Minibinder design review: bacterial ribosome-recycling factor

The target is bacterial ribosome-recycling factor, which helps disassemble ribosomes after translation ends.

Target sequence: MLEDALKDLKENQAKAIEAFKKELSRVRTGRANLAVLEPVRVTYYGSKVPLNQVASLAVQDARLIVVKPWDRSLIPEIEKAVNMAEIGLTPQSDGEVVRLPVPALTEERRKELVKSTRKMAEDARVRLRNIRRESNEFIKELKDASEISEDDMKRGLDRVQKETDEAIKSVDAIQAAKEKEILEV

The site comprises the target's Tyr44, Ser47, Val49, Ala55 and Ser56 in strands, Asn52 and Gln53 in a helix, and Tyr45, Gly46, Trp70 and Asp71 in loops. The binder, a 93-residue miniprotein, meets it mainly through helices 2 and 3.

Starting binder sequence: SEELRRLKEELRRIFEQYLAGEISEEEMEELIDELHAKVVALGHRVFAEGTEEEQEEAHGLLRIVMFHIQFLQGQITLEELEAAHNAFFERFQ

Predicted starting complex, target first:
């Protein structure tokens, strides 16, 4: 009973942190990052497949991603797929590779992205606090139904707080790393 | 390379088992999905470190695996798949 509640807590916390990481990964920072290509789907023999299943992907420098198709005939489909993904990158091909220059950010844009990152992090913290509240309520209900002792409830509530503090520290660390990435010239 | 040869033989075995009625389409789909993942992983290594001959063969293997997926999705006929299968193995023995 109590261990099931703590397991659910950890699973919900992990999902919230994963969602936060995923949301941040789509924020362009003016630096080349292969993660921005994750939503790109290429039509290959009648199926839409992730770009990395038909091409080698590399960050050539801080502002350039290079896509080398395993089959050069895919270049038009890759260009189409990048444009359709609306990731803000304009493909440039030379008949052998597709280059994706990553535009530099202005200072105004950097400040906007930092502000957006802070909001996403605060929303994640709010979600973690809500998960804590729900877990605490469930543990108190177990005690009120005499399914756990008062000592078990006290240990459960202490454990929920400890796990929540650790989850919030993880959000703080992820936020700080992203803000540093945005602010580096 | 040895891994290329092993994956080619795995594809041949799957298709022969299907034609013999030894596995269902559903079983073939599961086996082809697993093989597809292995071929993609091989492609990344071969295109990073392999020779041009290995790269050509690995791409050909990916292509024929995709034809099997098209067949399982109802996009091509068995006759079309057999023709592509035979052409692949004739070229890359």
């Amino acid at each position: 009973m109590l261990e099931d509640a703590l397991k659910d807590l950890k699973e919900n916390q992990a999902k919230a942190i994963e969602a936060f990481k995923k949301e941040l990964s789509r924020v362009r920072t003016g630096r080349a990052n292969l993660a921005v290509l994750e939503p790109v789907r290429v039509t290959y023999y009648g199926s839409k497949v992730p770009l990395n299943q038909v091409a080698s992907l590399a960050v050539q420098d801080a502002r350039l991603i290079v896509v080398k198709p395993w089959d050069r005939s895919l270049i038009p489909e890759i260009e189409k797929a990048v444009n359709m993904a609306e990731i803000g990158l304009t493909p440039q091909s030379d008949g052998e590779v597709v280059r994706l220059p990553v535009p530099a950010l202005t200072e105004e844009r950097r400040k906007e992205l930092v502000k957006s990152t802070r909001k996403m992090a605060e929303d994640a913290r709010v979600r973690l606090r809500n998960i804590r509240r729900e877990s605490n309520e469930f543990i108190k209900e177990l005690k009120d139904a005499s399914e756990i002792s008062e000592d078990d409830m006290k240990r459960g509530l202490d454990r929920v707080q400890k796990e929540t503090d650790e989850a919030i520290k993880s959000v703080d660390a992820i936020q700080a790393a992203k803000e540093k990435e945005i602010l580096e010239v | 390379s040895e891994e290329l040869r092993r994956l080619k033989e795995e594809l041949r075995r799957i298709f022969e088992q299907y034609l013999a009625g030894e596995i269902s389409e559903e079983e073939m789909e599961e086996l082809i999905d697993e093989l597809h993942a292995k071929v993609v992983a091989l492609g990344h290594r071969v295109f990073a470190e392999g020779t041009e001959e290995e790269q050509e063969e690995a791409h050909g293997l990916l292509r024929i695996v995709m034809f099997h997926i098209q067949f399982l999705q109802g996009q091509i006929t068995l006759e079309e798949l057999e023709a592509a299968h035979n052409a692949f193995f004739e070229r890359f023995q």

All structures and binding outcomes here are computed, not measured. Each candidate is made from, and compared with, the baseline, meaning the best design so far.

1. With V40Y/F67Y, predicted binding suffers greatly. In the baseline, Val40 on helix 2 rests against the target's Gln53, and Phe67 on helix 3 against its Tyr45. The variant has no reliable bound structure. Tyrosine may crowd position 40 or add an awkward hydroxyl at 67, but the two effects cannot be separated.

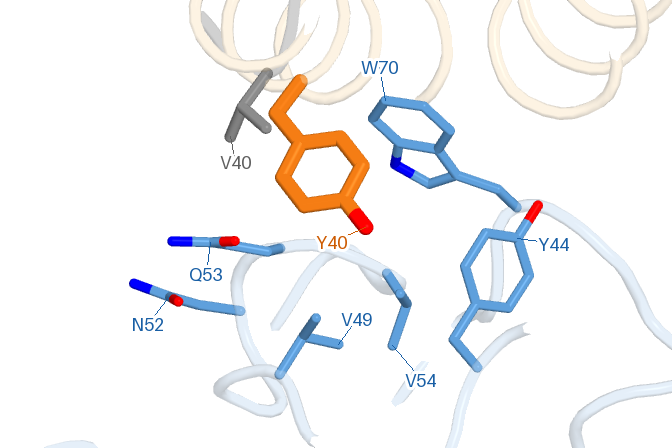
Binder mutation V40Y, with the old side chain gray, the new one orange, and target residues including Asn52, Gln53 and Trp70 blue. Dashes in these pictures mark polar contacts in a single prediction; some don't hold up in repeat predictions, and the text doesn't count them.

2. V40N/Q70S is tried, and modelled binding drops sharply. Asparagine puts a polar group where valine meets the target's Gln53. Serine shortens Gln70 on helix 3, which lies against the target's Tyr45 and hydrogen-bonds to its backbone. No dependable complex emerges to show which change matters, and the baseline stays.

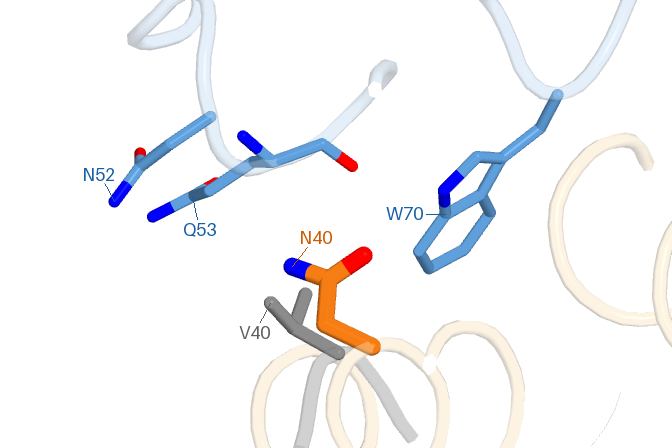
Binder mutation V40N with target residues Asn52, Gln53 and Trp70.

3. The Q73K variant is predicted to bind the target better. At this helix 3 position, glutamine and lysine both hydrogen-bond to the target's Ser47, so the contacts alone do not explain the gain. Lysine's longer reach or charged tip may suit that hydroxyl. Q73K enters the baseline.

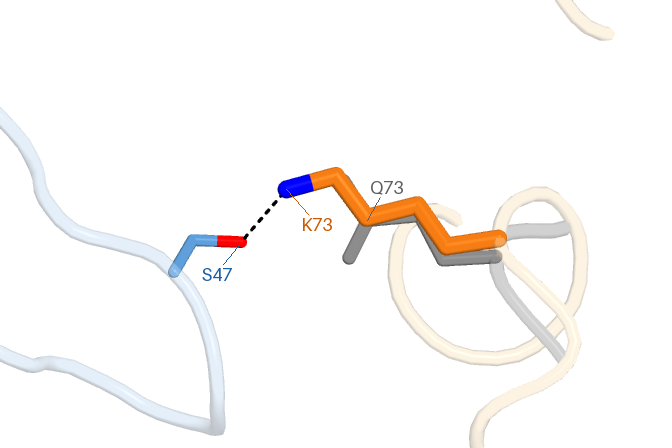
Binder mutation Q73K beside the target's Ser47.

4. Against the target, F47L/F67N is expected to perform far worse than the baseline. It removes two binder rings: Phe47 on helix 2, which meets the target's Trp70, and Phe67, which meets its Tyr45. The variant cannot be placed with confidence. Lost aromatic packing is a plausible cause, at either position or both.

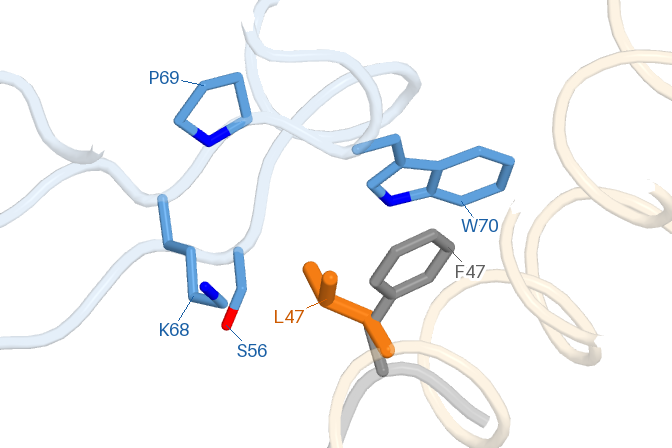
Binder mutation F47L with target residues Ser56, Lys68, Pro69 and Trp70.

5. Once F47L is made alone, the computed interaction is severely undermined. Again there is no reliable complex, so this mutation is enough to cause a loss like that of candidate 4. Leucine remains hydrophobic, which suggests that the target's Trp70 needs the reach or flat face of a ring here. Phe47 stays in the binder.

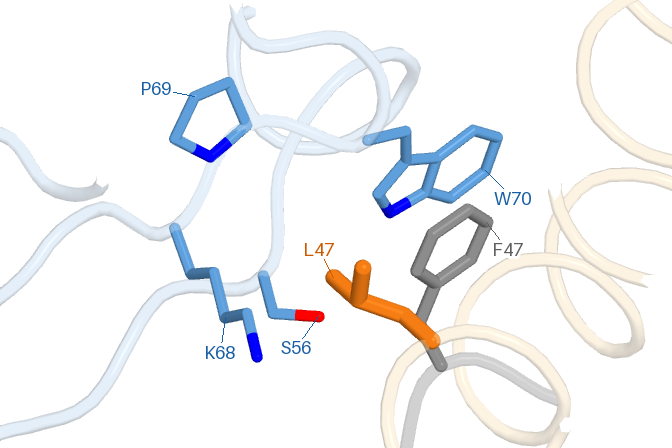
Binder mutation F47L near the target's Trp70, with Ser56, Lys68 and Pro69 also drawn.

6. With G43M/K73N, predicted binding improves. Gly43 on helix 2 only grazes the target's Trp70, whereas methionine packs against it. The binder's His36 also gains contact with the target's Gln53, while Asn73 gives up the hydrogen bond to the target's Ser47. Better cover of the tryptophan may outweigh that loss, though neither mutation is tested alone. Both are carried forward.

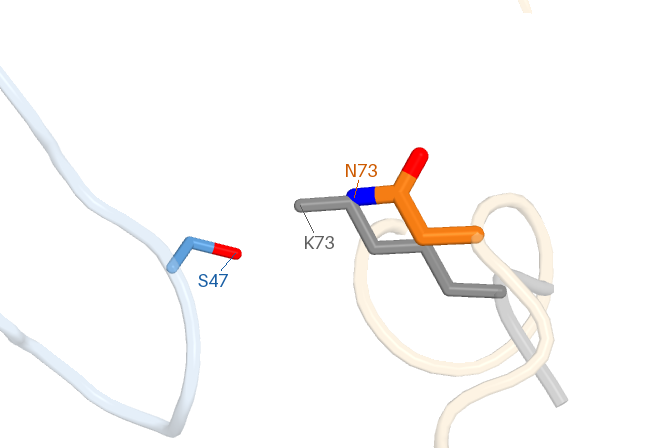
Binder mutation K73N beside the target's Ser47.

7. F47M/L62E is tried, and modelled binding falls steeply. In the baseline, Phe47 touches the target's Trp70, and Leu62 on helix 3 touches both its Tyr44 and Trp70. The variant has no trustworthy placement. Burying a carboxylate among aromatic rings is probably costly, as may be trading a ring for flexible methionine.

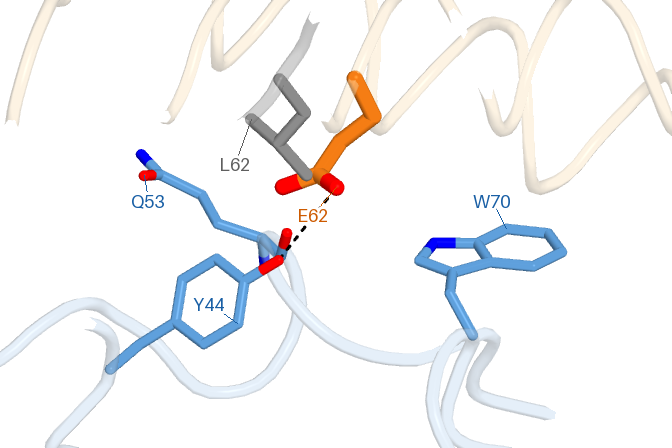
Binder mutation L62E with target residues Tyr44, Gln53 and Trp70.

8. The E53A variant is predicted to bind about as well as the baseline. Neither glutamate nor alanine makes a steady target contact from this helix 3 position, which fits the lack of effect. The mutation is not kept.

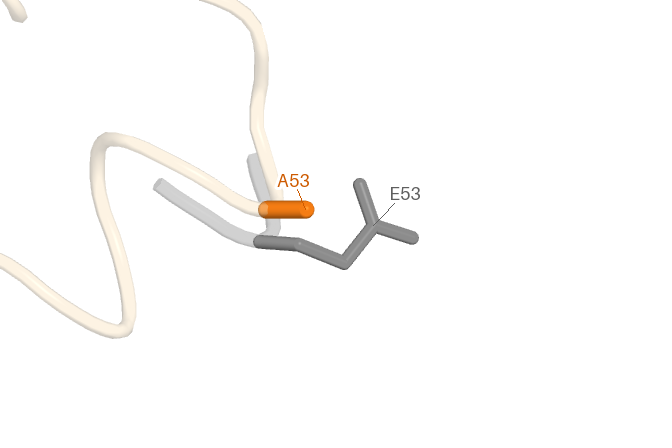
Binder mutation E53A, with no target residue close enough to draw.

9. Against the target, H44Y is expected to perform far below the baseline. His44 on helix 2 hydrogen-bonds to the backbone of the target's Asn52 and leans on its Trp70. With tyrosine, no convincing complex forms. The larger ring carries its polar group farther out and probably cannot serve both roles.

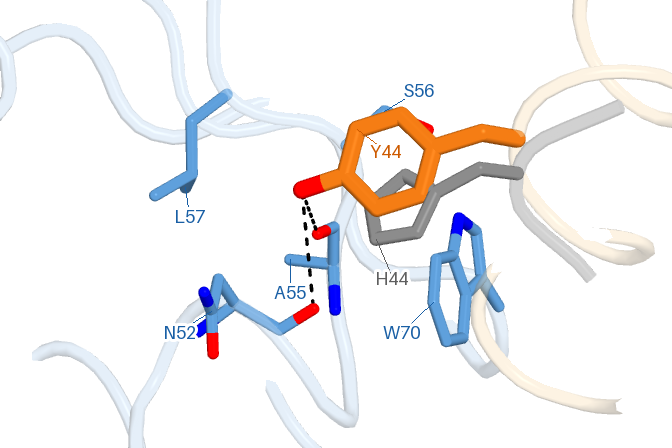
Binder mutation H44Y with target residues including Asn52, Ala55, Ser56 and Trp70.

10. Once L62R/M66V is made, the computed interaction is greatly weakened. The binder's Arg62 keeps contact with the target's Tyr44 but trades its Trp70 for packing and a backbone hydrogen bond at its Gln53. Val66 on helix 3 touches the target's Tyr44 and Tyr45, as methionine does. Elsewhere, the binder's His36 and Gln70 lose their packing, and its loop residue Gln75 loses a hydrogen bond to the target's Gly46 backbone. The new bond apparently cannot offset the wider disturbance.

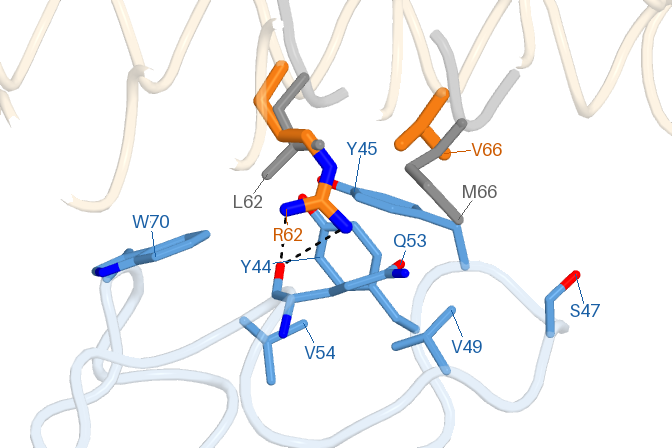
Binder mutations L62R/M66V with target residues including Tyr44, Tyr45, Gln53 and Trp70.

11. With H44Q/L62N, predicted binding suffers heavily. Both original binder residues touch the target's Trp70, with histidine also bonding to its Asn52 backbone and leucine reaching its Tyr44. The two amides probably cover these rings poorly, but the bound structure is too uncertain to show their contacts.

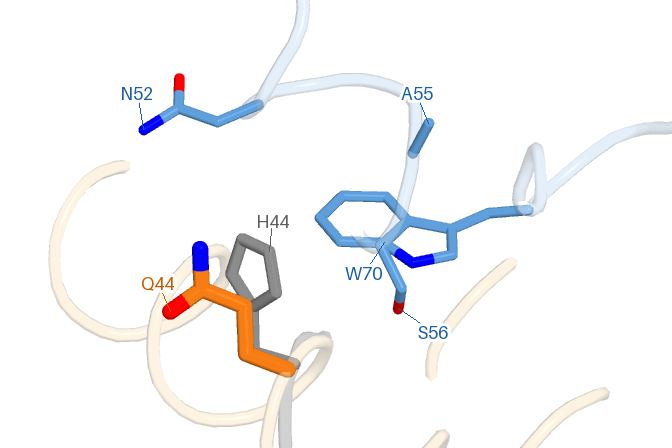
Binder mutation H44Q with target residues Asn52, Ala55, Ser56 and Trp70.

12. M66I is tried, and modelled binding drops a long way. Isoleucine still touches the target's Tyr44 and Tyr45, and the only contact lost is between the binder's His36 and the target's Gln53. That hardly explains so large a fall. Unbranched, flexible methionine may fit the tyrosines in a way that a side chain branched near the backbone cannot.

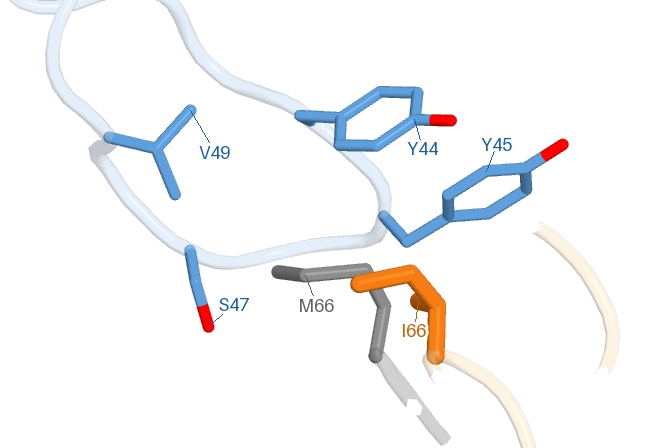
Binder mutation M66I with target residues Tyr44, Tyr45, Ser47 and Val49.

13. The Q70R variant is predicted to bind the target worse. Arginine still lies against the target's Tyr45 but lacks glutamine's hydrogen bond to that backbone, and the binder's His36 leaves the target's Gln53. The cost could come from arginine's bulk or charge rather than the missing bond itself. The baseline is unchanged.

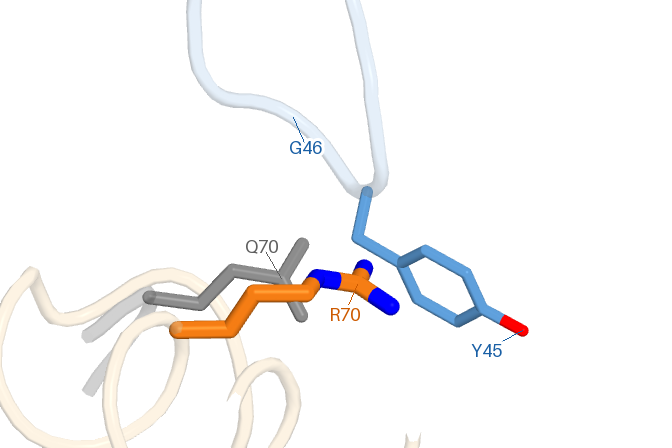
Binder mutation Q70R with target residues Tyr45 and Gly46.

14. Against the target, F47S/R63L is expected to perform much worse than the baseline. Serine removes the ring facing the target's Trp70, and leucine replaces Arg63 on helix 3, which lies along the target's Tyr45. No reliable placement results. Given candidate 5, losing the ring could suffice, so the effect of R63L remains unknown.

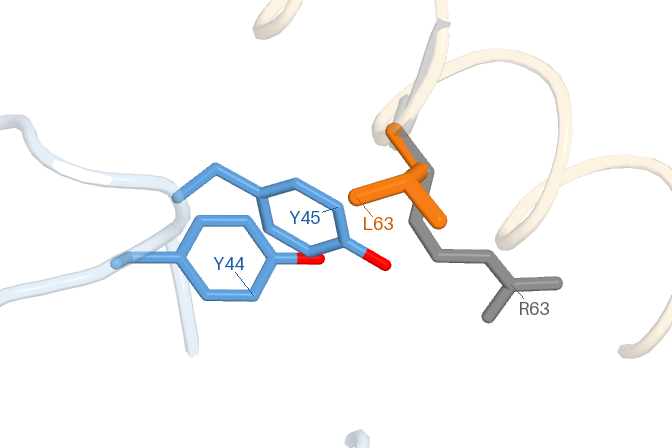
Binder mutation R63L, laid onto the earlier design's pose, with target residues Tyr44 and Tyr45.

15. Once F47R/Q70R is made, the computed interaction is badly undermined. Long, charged side chains replace the binder's contacts with the target's Trp70 and Tyr45, and the complex becomes uncertain. Q70R alone does less harm on the same baseline, which points to F47R for the further loss.

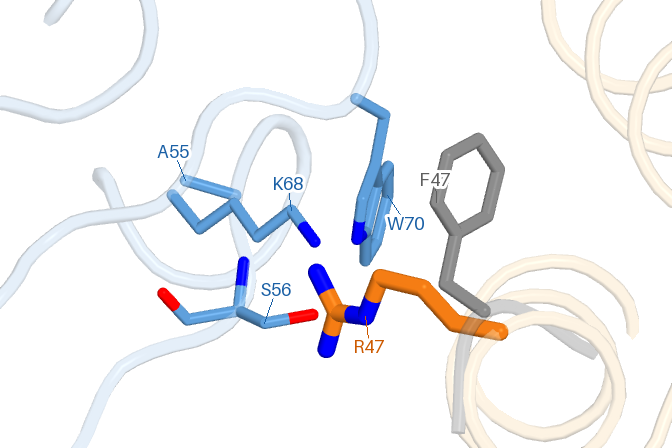
Binder mutation F47R, laid onto the earlier design's pose, with target residues Ala55, Ser56, Lys68 and Trp70.

16. With H59L/N73K, predicted binding improves. Leu59 on helix 3 gives up histidine's hydrogen bond to the target's Tyr44 but still packs against its Trp70 and Asp71. The binder's Lys73 hydrogen-bonds to the target's Ser47 and Gly46 backbone, where asparagine only brushes the serine. Nonpolar packing and restored polar reach may both contribute. The pair enters the baseline.

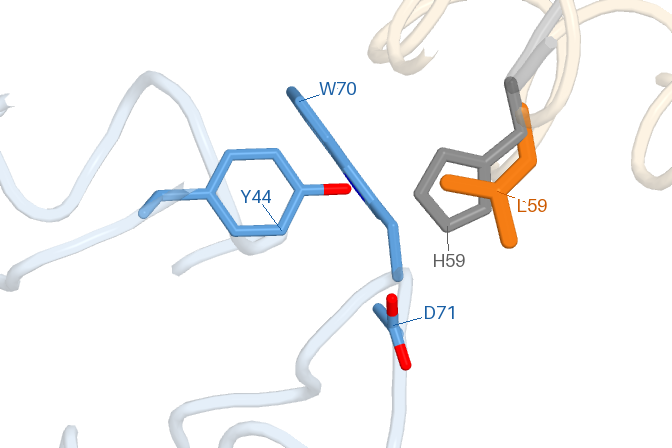
Binder mutation H59L with target residues Tyr44, Trp70 and Asp71.

17. Q70G/K73H is tried, and modelled binding holds about steady. These positions lose their hydrogen bonds to the target's Tyr45, Gly46 and Ser47, and both new residues make only glancing contact. The contacts do not explain the level result, which suggests that these bonds are dispensable. Neither mutation is kept.

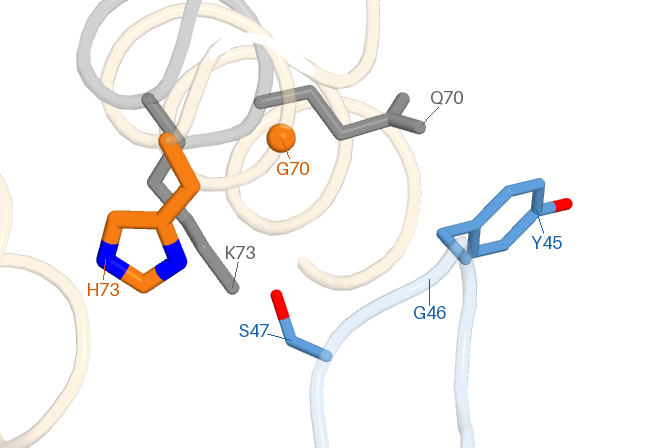
Binder mutations Q70G/K73H with target residues Tyr45, Gly46 and Ser47.

18. The F47Y/M66G variant is predicted to bind far worse. The binder's Tyr47 keeps a ring against the target's Trp70 and adds a hydrogen bond to its backbone. Gly66 loses steady contact with the target's Tyr44 and Tyr45, and Lys73 loses its bond to the target's Gly46. Glycine may leave a cavity and loosen helix 3, but its effect is not separated from that of F47Y.

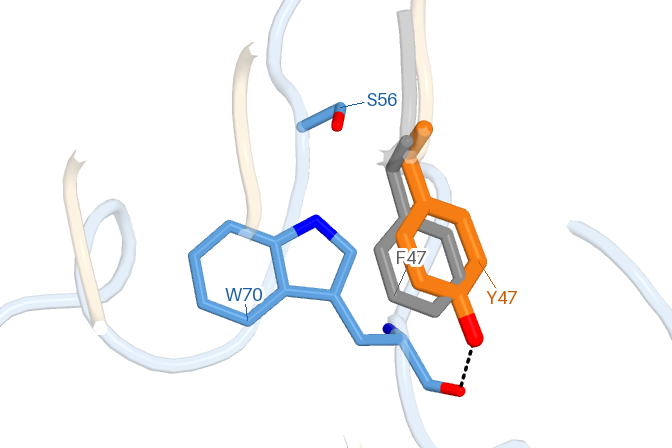
Binder mutation F47Y with target residues Ser56 and Trp70.

The best design overall is candidate 16. It differs from the start by G43M/H59L/Q73K and is predicted to bind far better, with a confidently modelled interface.

Final binder sequence: SEELRRLKEELRRIFEQYLAGEISEEEMEELIDELHAKVVALMHRVFAEGTEEEQEEALGLLRIVMFHIQFLKGQITLEELEAAHNAFFERFQ

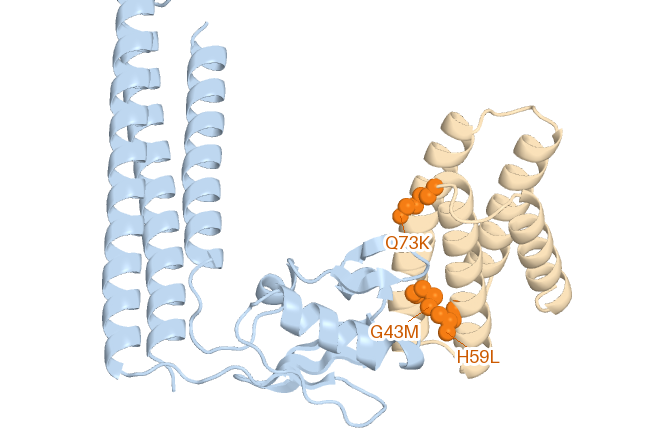
The whole final complex, with the target pale blue, the binder pale orange, and side chains that differ from the start as orange spheres.

The predictions favor a binder that closely covers the target's Trp70, Tyr44 and Tyr45. Around the tryptophan, they favor phenylalanine at binder position 47, nonpolar side chains such as Met43, Leu59 and Leu62, and a histidine at 44 that also bonds to the target's Asn52 backbone. Against the tyrosines, they favor flexible methionine at 66. Single mutations support Phe47, His44 and Met66 directly, while the other choices rest on pairs. The same caution applies to keeping the binder's Val40 against the target's Gln53, and its Phe67 and Arg63 against the target's Tyr45. In the final model, that arginine also forms a salt bridge with the target's Asp71.

Along the target's Tyr45 to Ser47, the predictions favor lysine over glutamine at binder position 73 and glutamine over arginine at 70, although the hydrogen bonds from these positions appear optional. They argue against removing the ring at 47, placing tyrosine at 44 or branching the side chain at 66 and, less directly, against glycine at 66 and polar or charged residues at 62.